The starting design was a 76-residue helical minibinder modelled against an integron-associated effector binding protein domain-containing protein from Bacilli.

Target sequence: MNKPDIKVFKIKHPSFLFLGIENEIVGSIENADFVTIWNKFFEVGGFDKIRPYQKNFNPPMVIYHQNNSDNLIYFIGSIIESVEKVPKGYSACVFPECEFLVITTDWLQTEEEALGEHGLGQCGEYEKIVDIPKGYIRYDKGDSQYVLIEKENFNTKEGHRYEFWVPIKKIDDKN

Starting binder sequence: MSEEEKREQSKREAREFADNIESLFEKGILSADGFELNLENSGAFMRKIRQKFPDPEIRAALRRRLRELIEEERRR

Co-folded model of the target and the binder:
């Protein structure tokens, strides 16, 4: 009865610098031990090693990408302003200015709802079947053939919601 | 593995996770503030916790223990 509608909209986001730890997932993503992956992230200092490079709060983020190998990379980190020296075991990258198809819901009243089947759950299922807008393709430039960003907007004035950011690129009309 | 054995293993795994976080606090590797971000502002982390610990009673007990550890660390 109170299942919110899925919302899908397009945005353009400027380039950003991302600092975190890349984790290669070998085999099926459904069977990966993500809690162990997060433990390893904490064991090297987690977000304590990222926070010094942020002037303003930036939430935790995960960037999934798959290069020309068959293995998915699970990149745990956050947006930073700049970095002079990358912490041991961490990676920094520049994510280019990009258009995204954002898959989310209306603002929800609790974190539990946003993380539950009616928030994150239905958005994740929808991401698997989402139609890319006419004239666009899913971002496939560089070495990555698959890119997905998970982002949360929690504890805001409007409430809480989970967002899936699908990078897209406009098809060149000359071709 | 029986349902009872799966549940007891899940309880053990949740306790082991919390014990590891406590150890990282004690070693000074992880701060209470830095870890609390994962409980309040990291849906990506909490998604994996919900998947690993689908039993809501076990998950709630884990969250309570982690909050206790954060509070204890702040008082040190």
């Amino acid at each position: 009865m109170n299942k919110p509608d899925i919302k899908v909209f397009k945005i353009k986001h400027p380039s950003f610098l991302f600092l975190g730890i890349e984790n290669e997932i070998v085999g099926s993503i459904e069977n990966a031990d993500f809690v162990t992956i997060w433990n390893k992230f904490f064991e090297v200092g987690g977000f304590d090693k990222i926070r010094p490079y942020q002037k303003n709060f930036n939430p935790p983020m995960v960037i999934y990408h798959q290069n020309n190998s068959d293995n998915l990379i699970y990149f745990i980190g956050s947006i930073i302003e700049s970095v002079e020296k990358v912490p041991k075991g961490y990676s920094a990258c520049v994510f280019p200015e990009c258009e995204f198809l954002v898959i989310t819901t209306d603002w929800l009243q609790t974190e539990e709802e946003a993380l539950g089947e009616h928030g994150l759950g239905q958005c994740g299922e929808y991401e698997k079947i989402v139609d890319i807008p006419k004239g666009y393709i899913r971002y496939d430039k560089g070495d990555s053939q698959y890119v997905l960003i998970e982002k949360e907007n929690f504890n805001t004035k409007e409430g809480h919601r989970y967002e899936f950011w699908v990078p897209i690129k406009k098809i060149d009309d000359k071709n | 593995m029986s349902e009872e054995e799966k549940r007891e293993q899940s309880k053990r795994e949740a306790r082991e996770f919390a014990d590891n976080i406590e150890s990282l606090f004690e070693k000074g590797i992880l701060s209470a503030d830095g870890f609390e971000l994962n409980l309040e502002n990291s849906g990506a982390f909490m998604r994996k916790i919900r998947q690993k610990f689908p039993d809501p009673e076990i998950r709630a007990a884990l969250r309570r223990r982690l909050r206790e550890l954060i509070e204890e660390e702040r008082r040190r």

The binder's first two helices gathered around target Phe42, while its third reached strand residues Glu150 and Glu152 and helical Glu112 and Leu115 of the target. All structures and outcomes here were computed, and none was confirmed by experiment. Below, residues belong to the binder unless assigned to the target, and the parent is the best design so far.

## Variant 1

The combination p.Asn20Arg/p.Phe35Leu/p.Gly43Pro was predicted to be strongly harmful. In the parent, Asn20 hydrogen-bonded to target Glu43, Phe35 rested on target Phe42, and the Gly43 backbone bonded to target Glu152. The variant could not be placed reliably, leaving the cause unresolved.

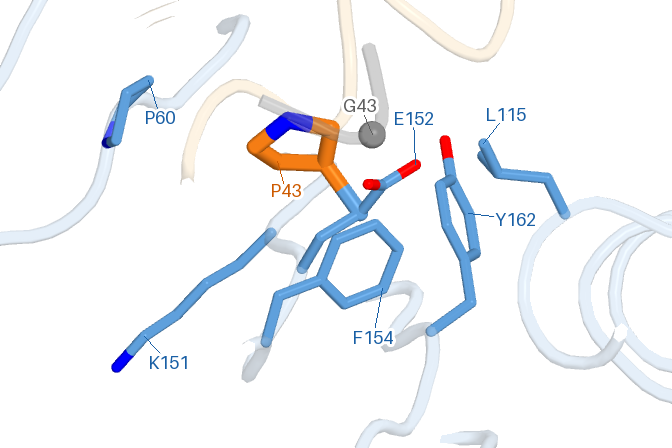
The p.Gly43Pro site, with the old residue gray, the new one orange, and target residues including Pro60, Glu152 and Tyr162 blue. These views use one predicted model apiece and draw its polar contacts as dashes; some don't hold up in repeat predictions, and the text doesn't count them.

## Variant 2

Severe harm was predicted for p.Leu24Val/p.Ser42His/p.Phe45Trp/p.Met46Gly. Leu24 had covered target Phe42, Ser42 target Pro60, Phe45 target Trp38 and Phe42, and Met46 target Leu115. No dependable pose emerged. Larger rings at 42 and 45 may have crowded the interface, or glycine may have loosened helix 3.

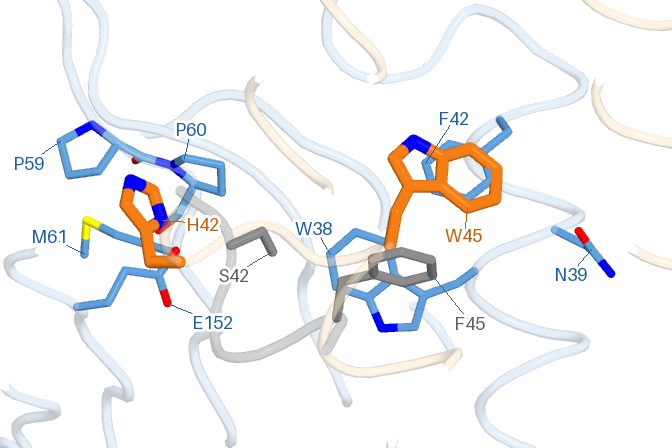
Mutations p.Phe45Trp/p.Ser42His laid onto the parent's pose, near target Trp38, Phe42 and Pro60.

## Variant 3

Together, p.Gly43Pro/p.Ala44Gly/p.Met46Arg were predicted to be very helpful, and this variant became the parent. At the start of helix 3, Pro43 traded a backbone hydrogen bond for packing against target Pro60, Glu150, Lys151, Glu152 and Tyr162. Gly44 bonded to target Tyr162 instead of Glu152. Where methionine had touched target Leu115, Arg46 formed salt bridges with target Glu111 and Glu152. Positive charge plausibly suited this acidic patch, though no mutation was isolated.

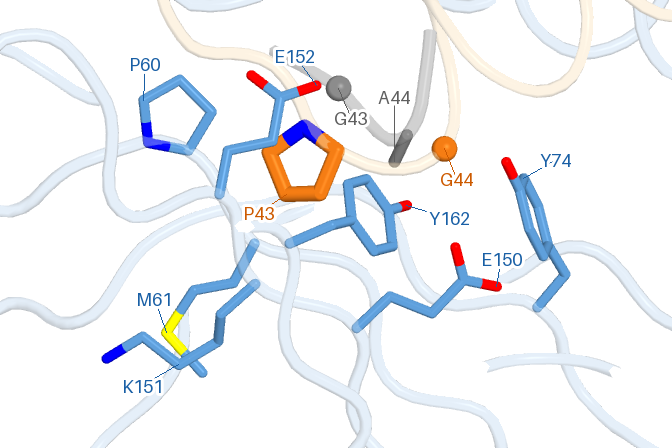
Mutations p.Gly43Pro/p.Ala44Gly beside target Pro60, Glu152 and Tyr162.

## Variant 4

The set p.Phe17Asp/p.Lys48Arg/p.Arg50Pro was predicted to be very harmful and gave no trustworthy pose. Phe17 had lain against target Val35, Asn39 and Phe42, Lys48 against target Phe34 and Tyr74, and Arg50 had paired with target Glu112. Proline within helix 3 and a carboxylate on a largely nonpolar patch were both plausible liabilities.

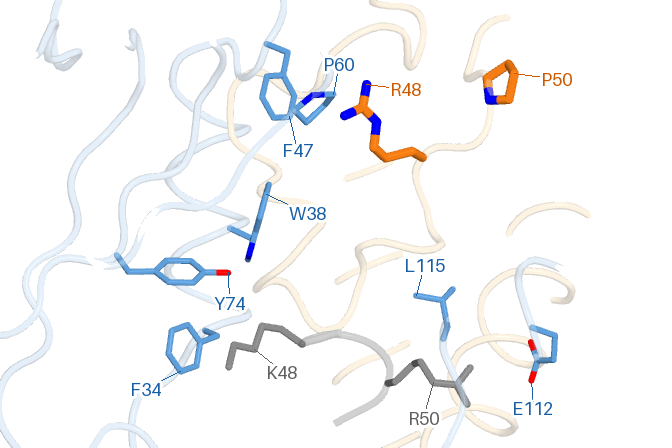
Mutations p.Lys48Arg/p.Arg50Pro overlaid on the parent's pose, with target Phe34, Tyr74 and Glu112.

## Variant 5

Prediction marked p.Asn20Met/p.Glu40His/p.Asn41Asp/p.Arg50Lys as strongly harmful. Asn20 and Asn41 had only grazed the target, Glu40 sat near the like-charged target Glu111, and Arg50 bridged to target Glu112. Asp41 might have been repelled by target Glu152, but the variant's placement was too uncertain to tell.

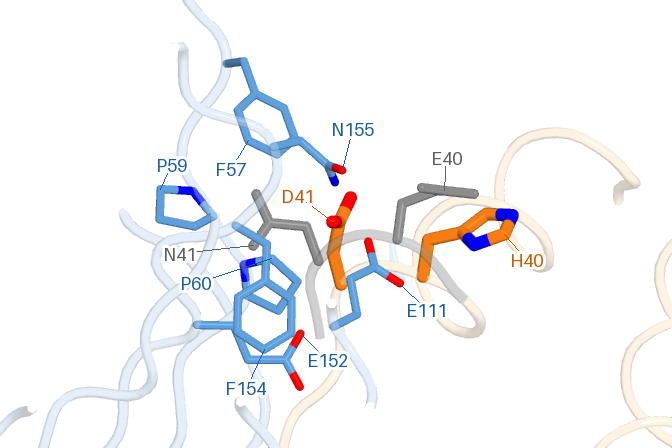
Mutations p.Asn41Asp/p.Glu40His near target Glu111, Glu152 and Asn155.

## Variant 6

Introducing p.Leu37Asp/p.Pro43Leu/p.Phe45Val was predicted to be severely harmful. Leu37 had contacted target Phe47, Phe57 and Pro60, Pro43 the target's Glu152 region, and Phe45 target Trp38 and Phe42. With no reliable complex to inspect, lost hydrophobic packing at 37 and 45 remained an inference.

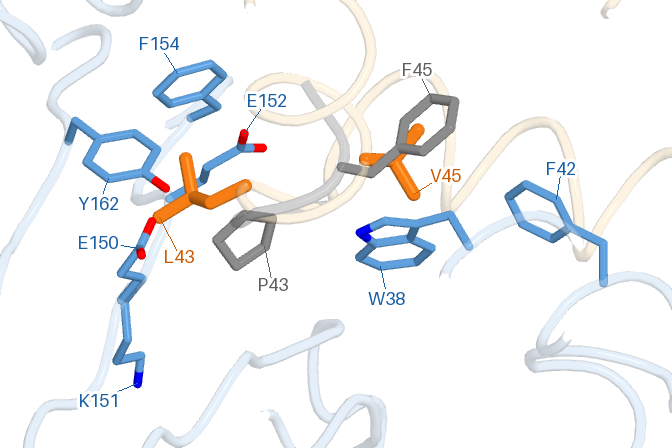
Mutations p.Pro43Leu/p.Phe45Val placed on the parent's pose, with target Trp38, Phe42 and Glu152.

## Variant 7

For p.Ile21Asp/p.Gly34Lys/p.Lys48Met, the predicted effect was very harmful, with no settled pose. Ile21 had leaned on target Phe42, Gly34 had skimmed target Phe47 and Asp48, and Lys48 had met target Phe34 and Tyr74. Burying a charge at 21 or adding bulk at 34 could have disturbed the fit.

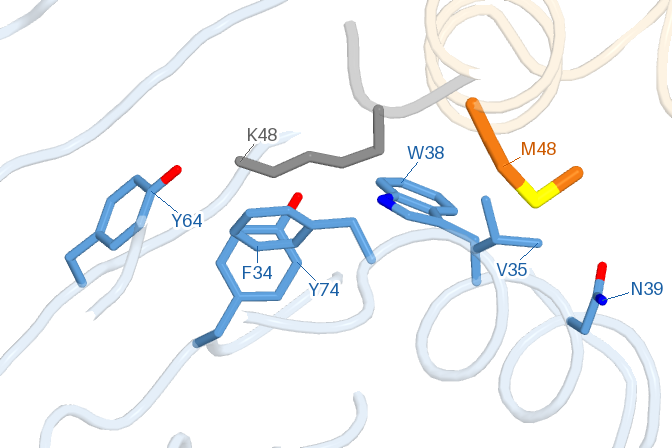
Mutation p.Lys48Met among target Phe34, Trp38 and Tyr74.

## Variant 8

The mutations p.Pro43Gly/p.Gly44Ala/p.Lys48Ala/p.Arg63Tyr were predicted to be helpful and were carried forward alongside Arg46. The restored Gly43 and Ala44 both made backbone hydrogen bonds to target Glu152 and Tyr162. Ala48 kept target Phe34 and exchanged target Tyr74 for Val35, while Tyr63 in helix 4 only brushed target Glu111. Glu40 and Asn41 gained bonds to target Asn155 and Phe154, respectively, perhaps outweighing the salt bridge Arg46 lost with target Glu152.

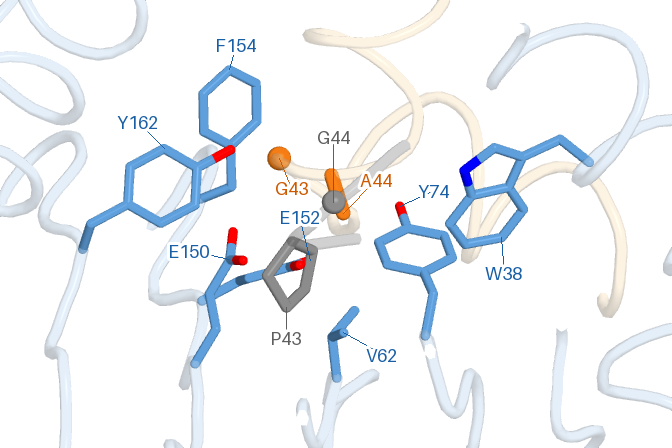
Mutations p.Pro43Gly/p.Gly44Ala facing target Val62, Glu152 and Tyr162.

## Variant 9

A helpful effect was predicted for p.Leu24Asn/p.Ser31His/p.Asn38Ala, which became the parent. Asn24 kept target Glu43 but left target Phe42. In the loop, His31 retained the backbone bond to target Asp48, replacing serine's side-chain bond with packing. Ala38, like asparagine, sat against target Phe42 and Phe47, where a methyl group was probably easier to bury than an amide. Gly34 also gained a backbone bond to target Asp48, and credit could not be apportioned.

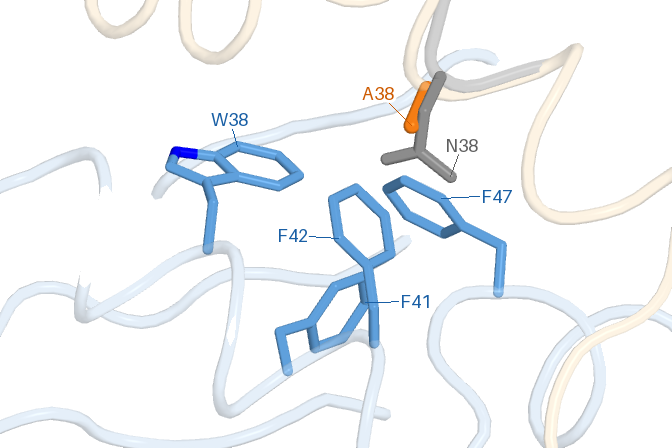
Mutation p.Asn38Ala beside target Trp38, Phe42 and Phe47.

## Variant 10

The trio p.Asn20Arg/p.Glu40Asp/p.Ala61Gln was predicted to be harmless but brought no gain, so the parent stayed. Arg20 turned a hydrogen bond with target Glu43 into a salt bridge. Asp40 kept the backbone bond to target Asn155, and position 61 remained off the interface.

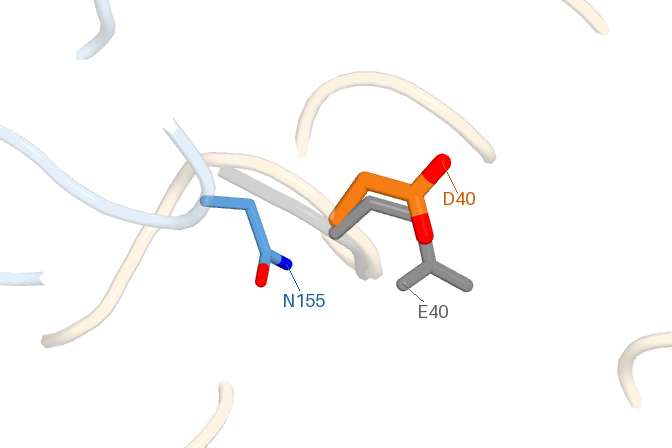
Mutation p.Glu40Asp next to target Asn155.

## Variant 11

Combining p.Asn20Arg/p.Gly43Pro/p.Arg50Gln was predicted to be harmful. Arg20 touched target Asn39 instead of bonding to target Glu43. Pro43, lacking an amide hydrogen, gave up glycine's backbone bonds to target Glu152 and Tyr162, and Gln50 forfeited salt bridges with target Glu111 and Glu112. Any of these polar losses could have contributed.

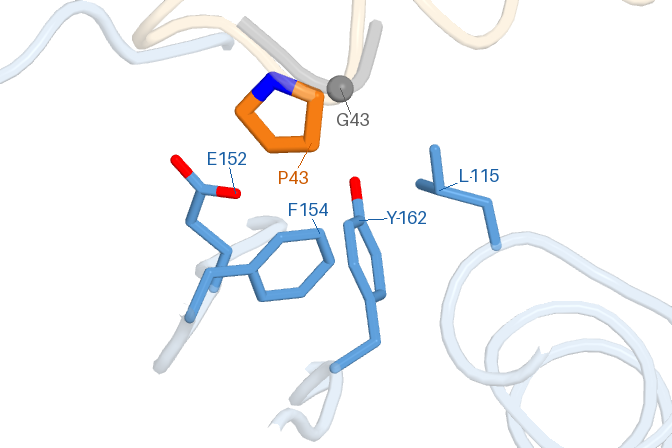
Mutation p.Gly43Pro with target Glu152, Phe154 and Tyr162.

## Variant 12

The variant p.Leu30Phe/p.Leu37Met/p.Phe45Ile/p.Gln51His was predicted to be strongly harmful. Phe30 still met target Phe42, Ile45 still met target Trp38 and Phe42, Met37 added target Arg51 to leucine's partners, and His51 lost only glancing contacts. These changes did not explain so large a drop, though side-chain shape around target Phe42 may have mattered.

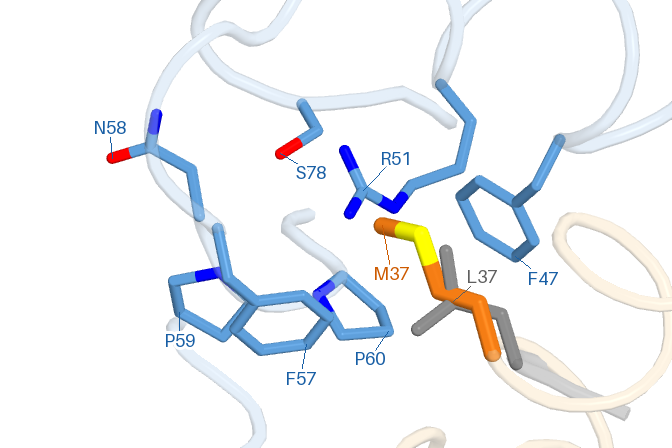
Mutation p.Leu37Met among target Phe47, Arg51, Phe57 and Pro60.

## Variant 13

Prediction rated p.Phe17Leu/p.Asn20Arg/p.Asn24Leu/p.His31Ser harmless, about level with the parent, which was retained. Leu17 drew back from target Val35 and Asn39. In possible compensation, Arg20 formed a salt bridge with target Glu43, Leu24 regained target Phe42, and Ser31 recovered its side-chain bond to target Asp48. With Ala38 still present, Asn24 and His31 appeared dispensable.

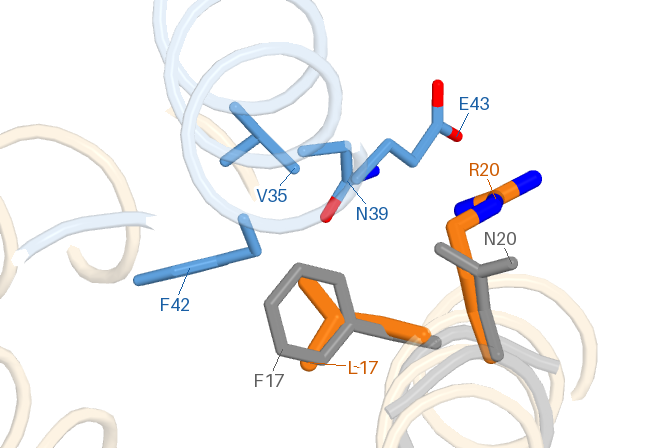
Mutations p.Asn20Arg/p.Phe17Leu along target Val35, Asn39 and Glu43.

## Variant 14

A harmful result was predicted for p.Asn41Lys/p.Gly43Pro/p.Ala44Gly/p.Lys52Gln. Lys41 lost the bond to the target Phe154 backbone, and positions 43 and 44 lost theirs to target Glu152, while Gln52 stayed on target Val35. The Pro43 and Gly44 pair had accompanied a gain in variant 3, but here seemed to disrupt a hydrogen-bond network.

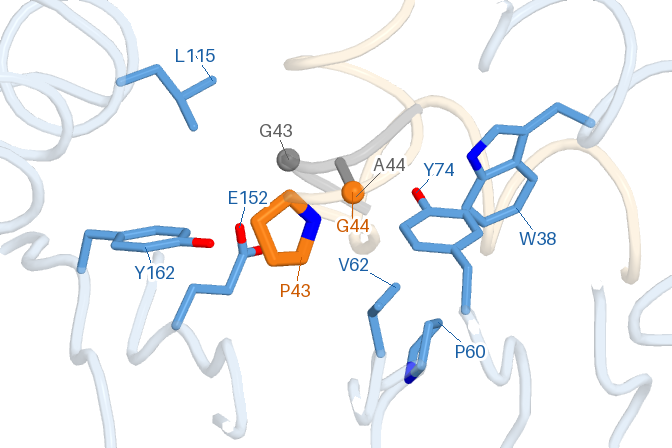
Mutations p.Gly43Pro/p.Ala44Gly near target Trp38, Glu152 and Tyr162.

## Variant 15

Applying p.Phe17Leu/p.Glu40Lys/p.Arg50Glu was predicted to be harmful. Leu17 lost target Asn39, and Lys40 preserved the backbone bond to target Asn155. Glu50 still touched target Leu115 but no longer paired with target Glu111 and Glu112. Charge reversal at 50 was the likeliest cause, since Leu17 had been tolerated in variant 13.

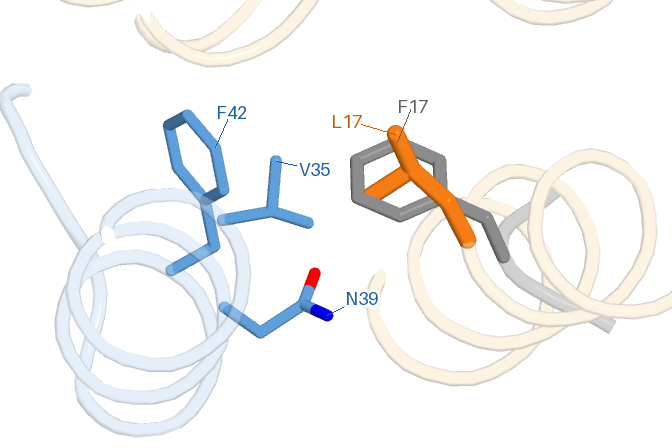
Mutation p.Phe17Leu opposite target Val35, Asn39 and Phe42.

## Variant 16

With p.Leu37Lys/p.Arg46Met/p.Arg50Lys, the predicted effect was neutral, and the parent stood. Lys37 kept leucine's packing partners, presumably through its aliphatic stem, and added hydrogen bonds to target Gln54 and the target Asn58 backbone. Met46 exchanged its salt bridge for contact with target Leu115, and Lys50 kept only the bridge to target Glu112. Gains and losses may have cancelled.

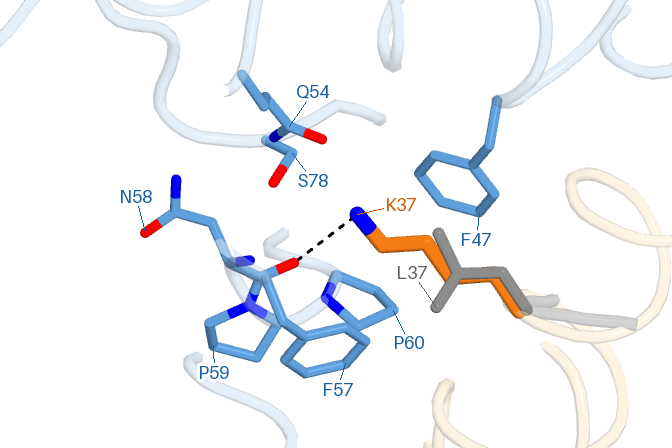
Mutation p.Leu37Lys beside target Phe47, Gln54, Phe57 and Asn58.

## Variant 17

The combination p.Leu30Ser/p.Asn41Asp/p.Ile49Ala was predicted to be severely harmful and yielded no credible pose. Leu30 had covered target Phe42, Asn41 had bonded to the target Phe154 backbone, and Ile49 had scarcely reached target Val35. Asp41 also appeared in variant 5, which cast suspicion on it, although trimming two hydrophobic side chains could equally have been responsible.

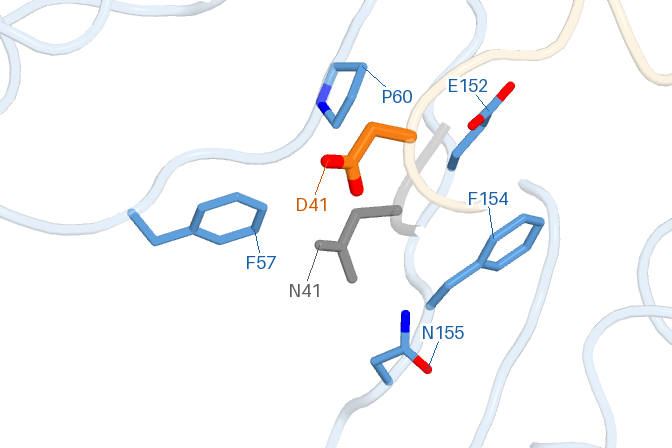
Mutation p.Asn41Asp near target Pro60, Glu152 and Phe154.

## The resulting design

Variant 9 was the best overall, with a predicted interface far better than the start's. It carried p.Leu24Asn/p.Ser31His/p.Asn38Ala/p.Met46Arg/p.Lys48Ala/p.Arg63Tyr.

Final binder sequence: MSEEEKREQSKREAREFADNIESNFEKGILHADGFELALENSGAFRRAIRQKFPDPEIRAALYRRLRELIEEERRR

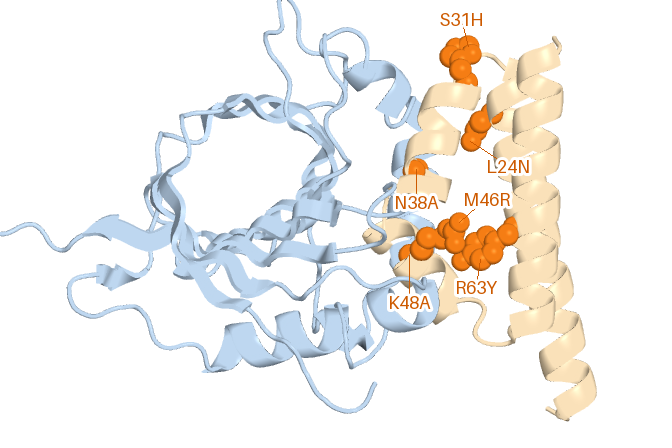
The whole final complex, with the target pale blue, the binder pale orange, and side chains differing from the start as orange spheres.

Because mutations always came in groups, preferences at single positions were inferred. The predictions favored well-fitted nonpolar cover for the target's aromatic residues: Ile21, Leu30, Phe35 and Phe45 around target Phe42, a small Ala38 against target Phe47, and leucine or lysine at 37. They also favored Asn41, Gly43 and Ala44 for hydrogen bonds to target Phe154, Glu152 and Tyr162, with a compact Ala48 beside target Phe34.

Arginines at 46, 47 and 50 complemented target Glu111, Glu150 and Glu112, although Met46 and Lys50 were tolerated alongside Lys37. Positions 20, 24, 31 and 40 allowed some variety. The predictions argued against aspartate on the hydrophobic patches or at 41, reshaping Leu30 or Phe45, removing the positive charge at 50, and placing proline at 43 once the surrounding hydrogen bonds had formed.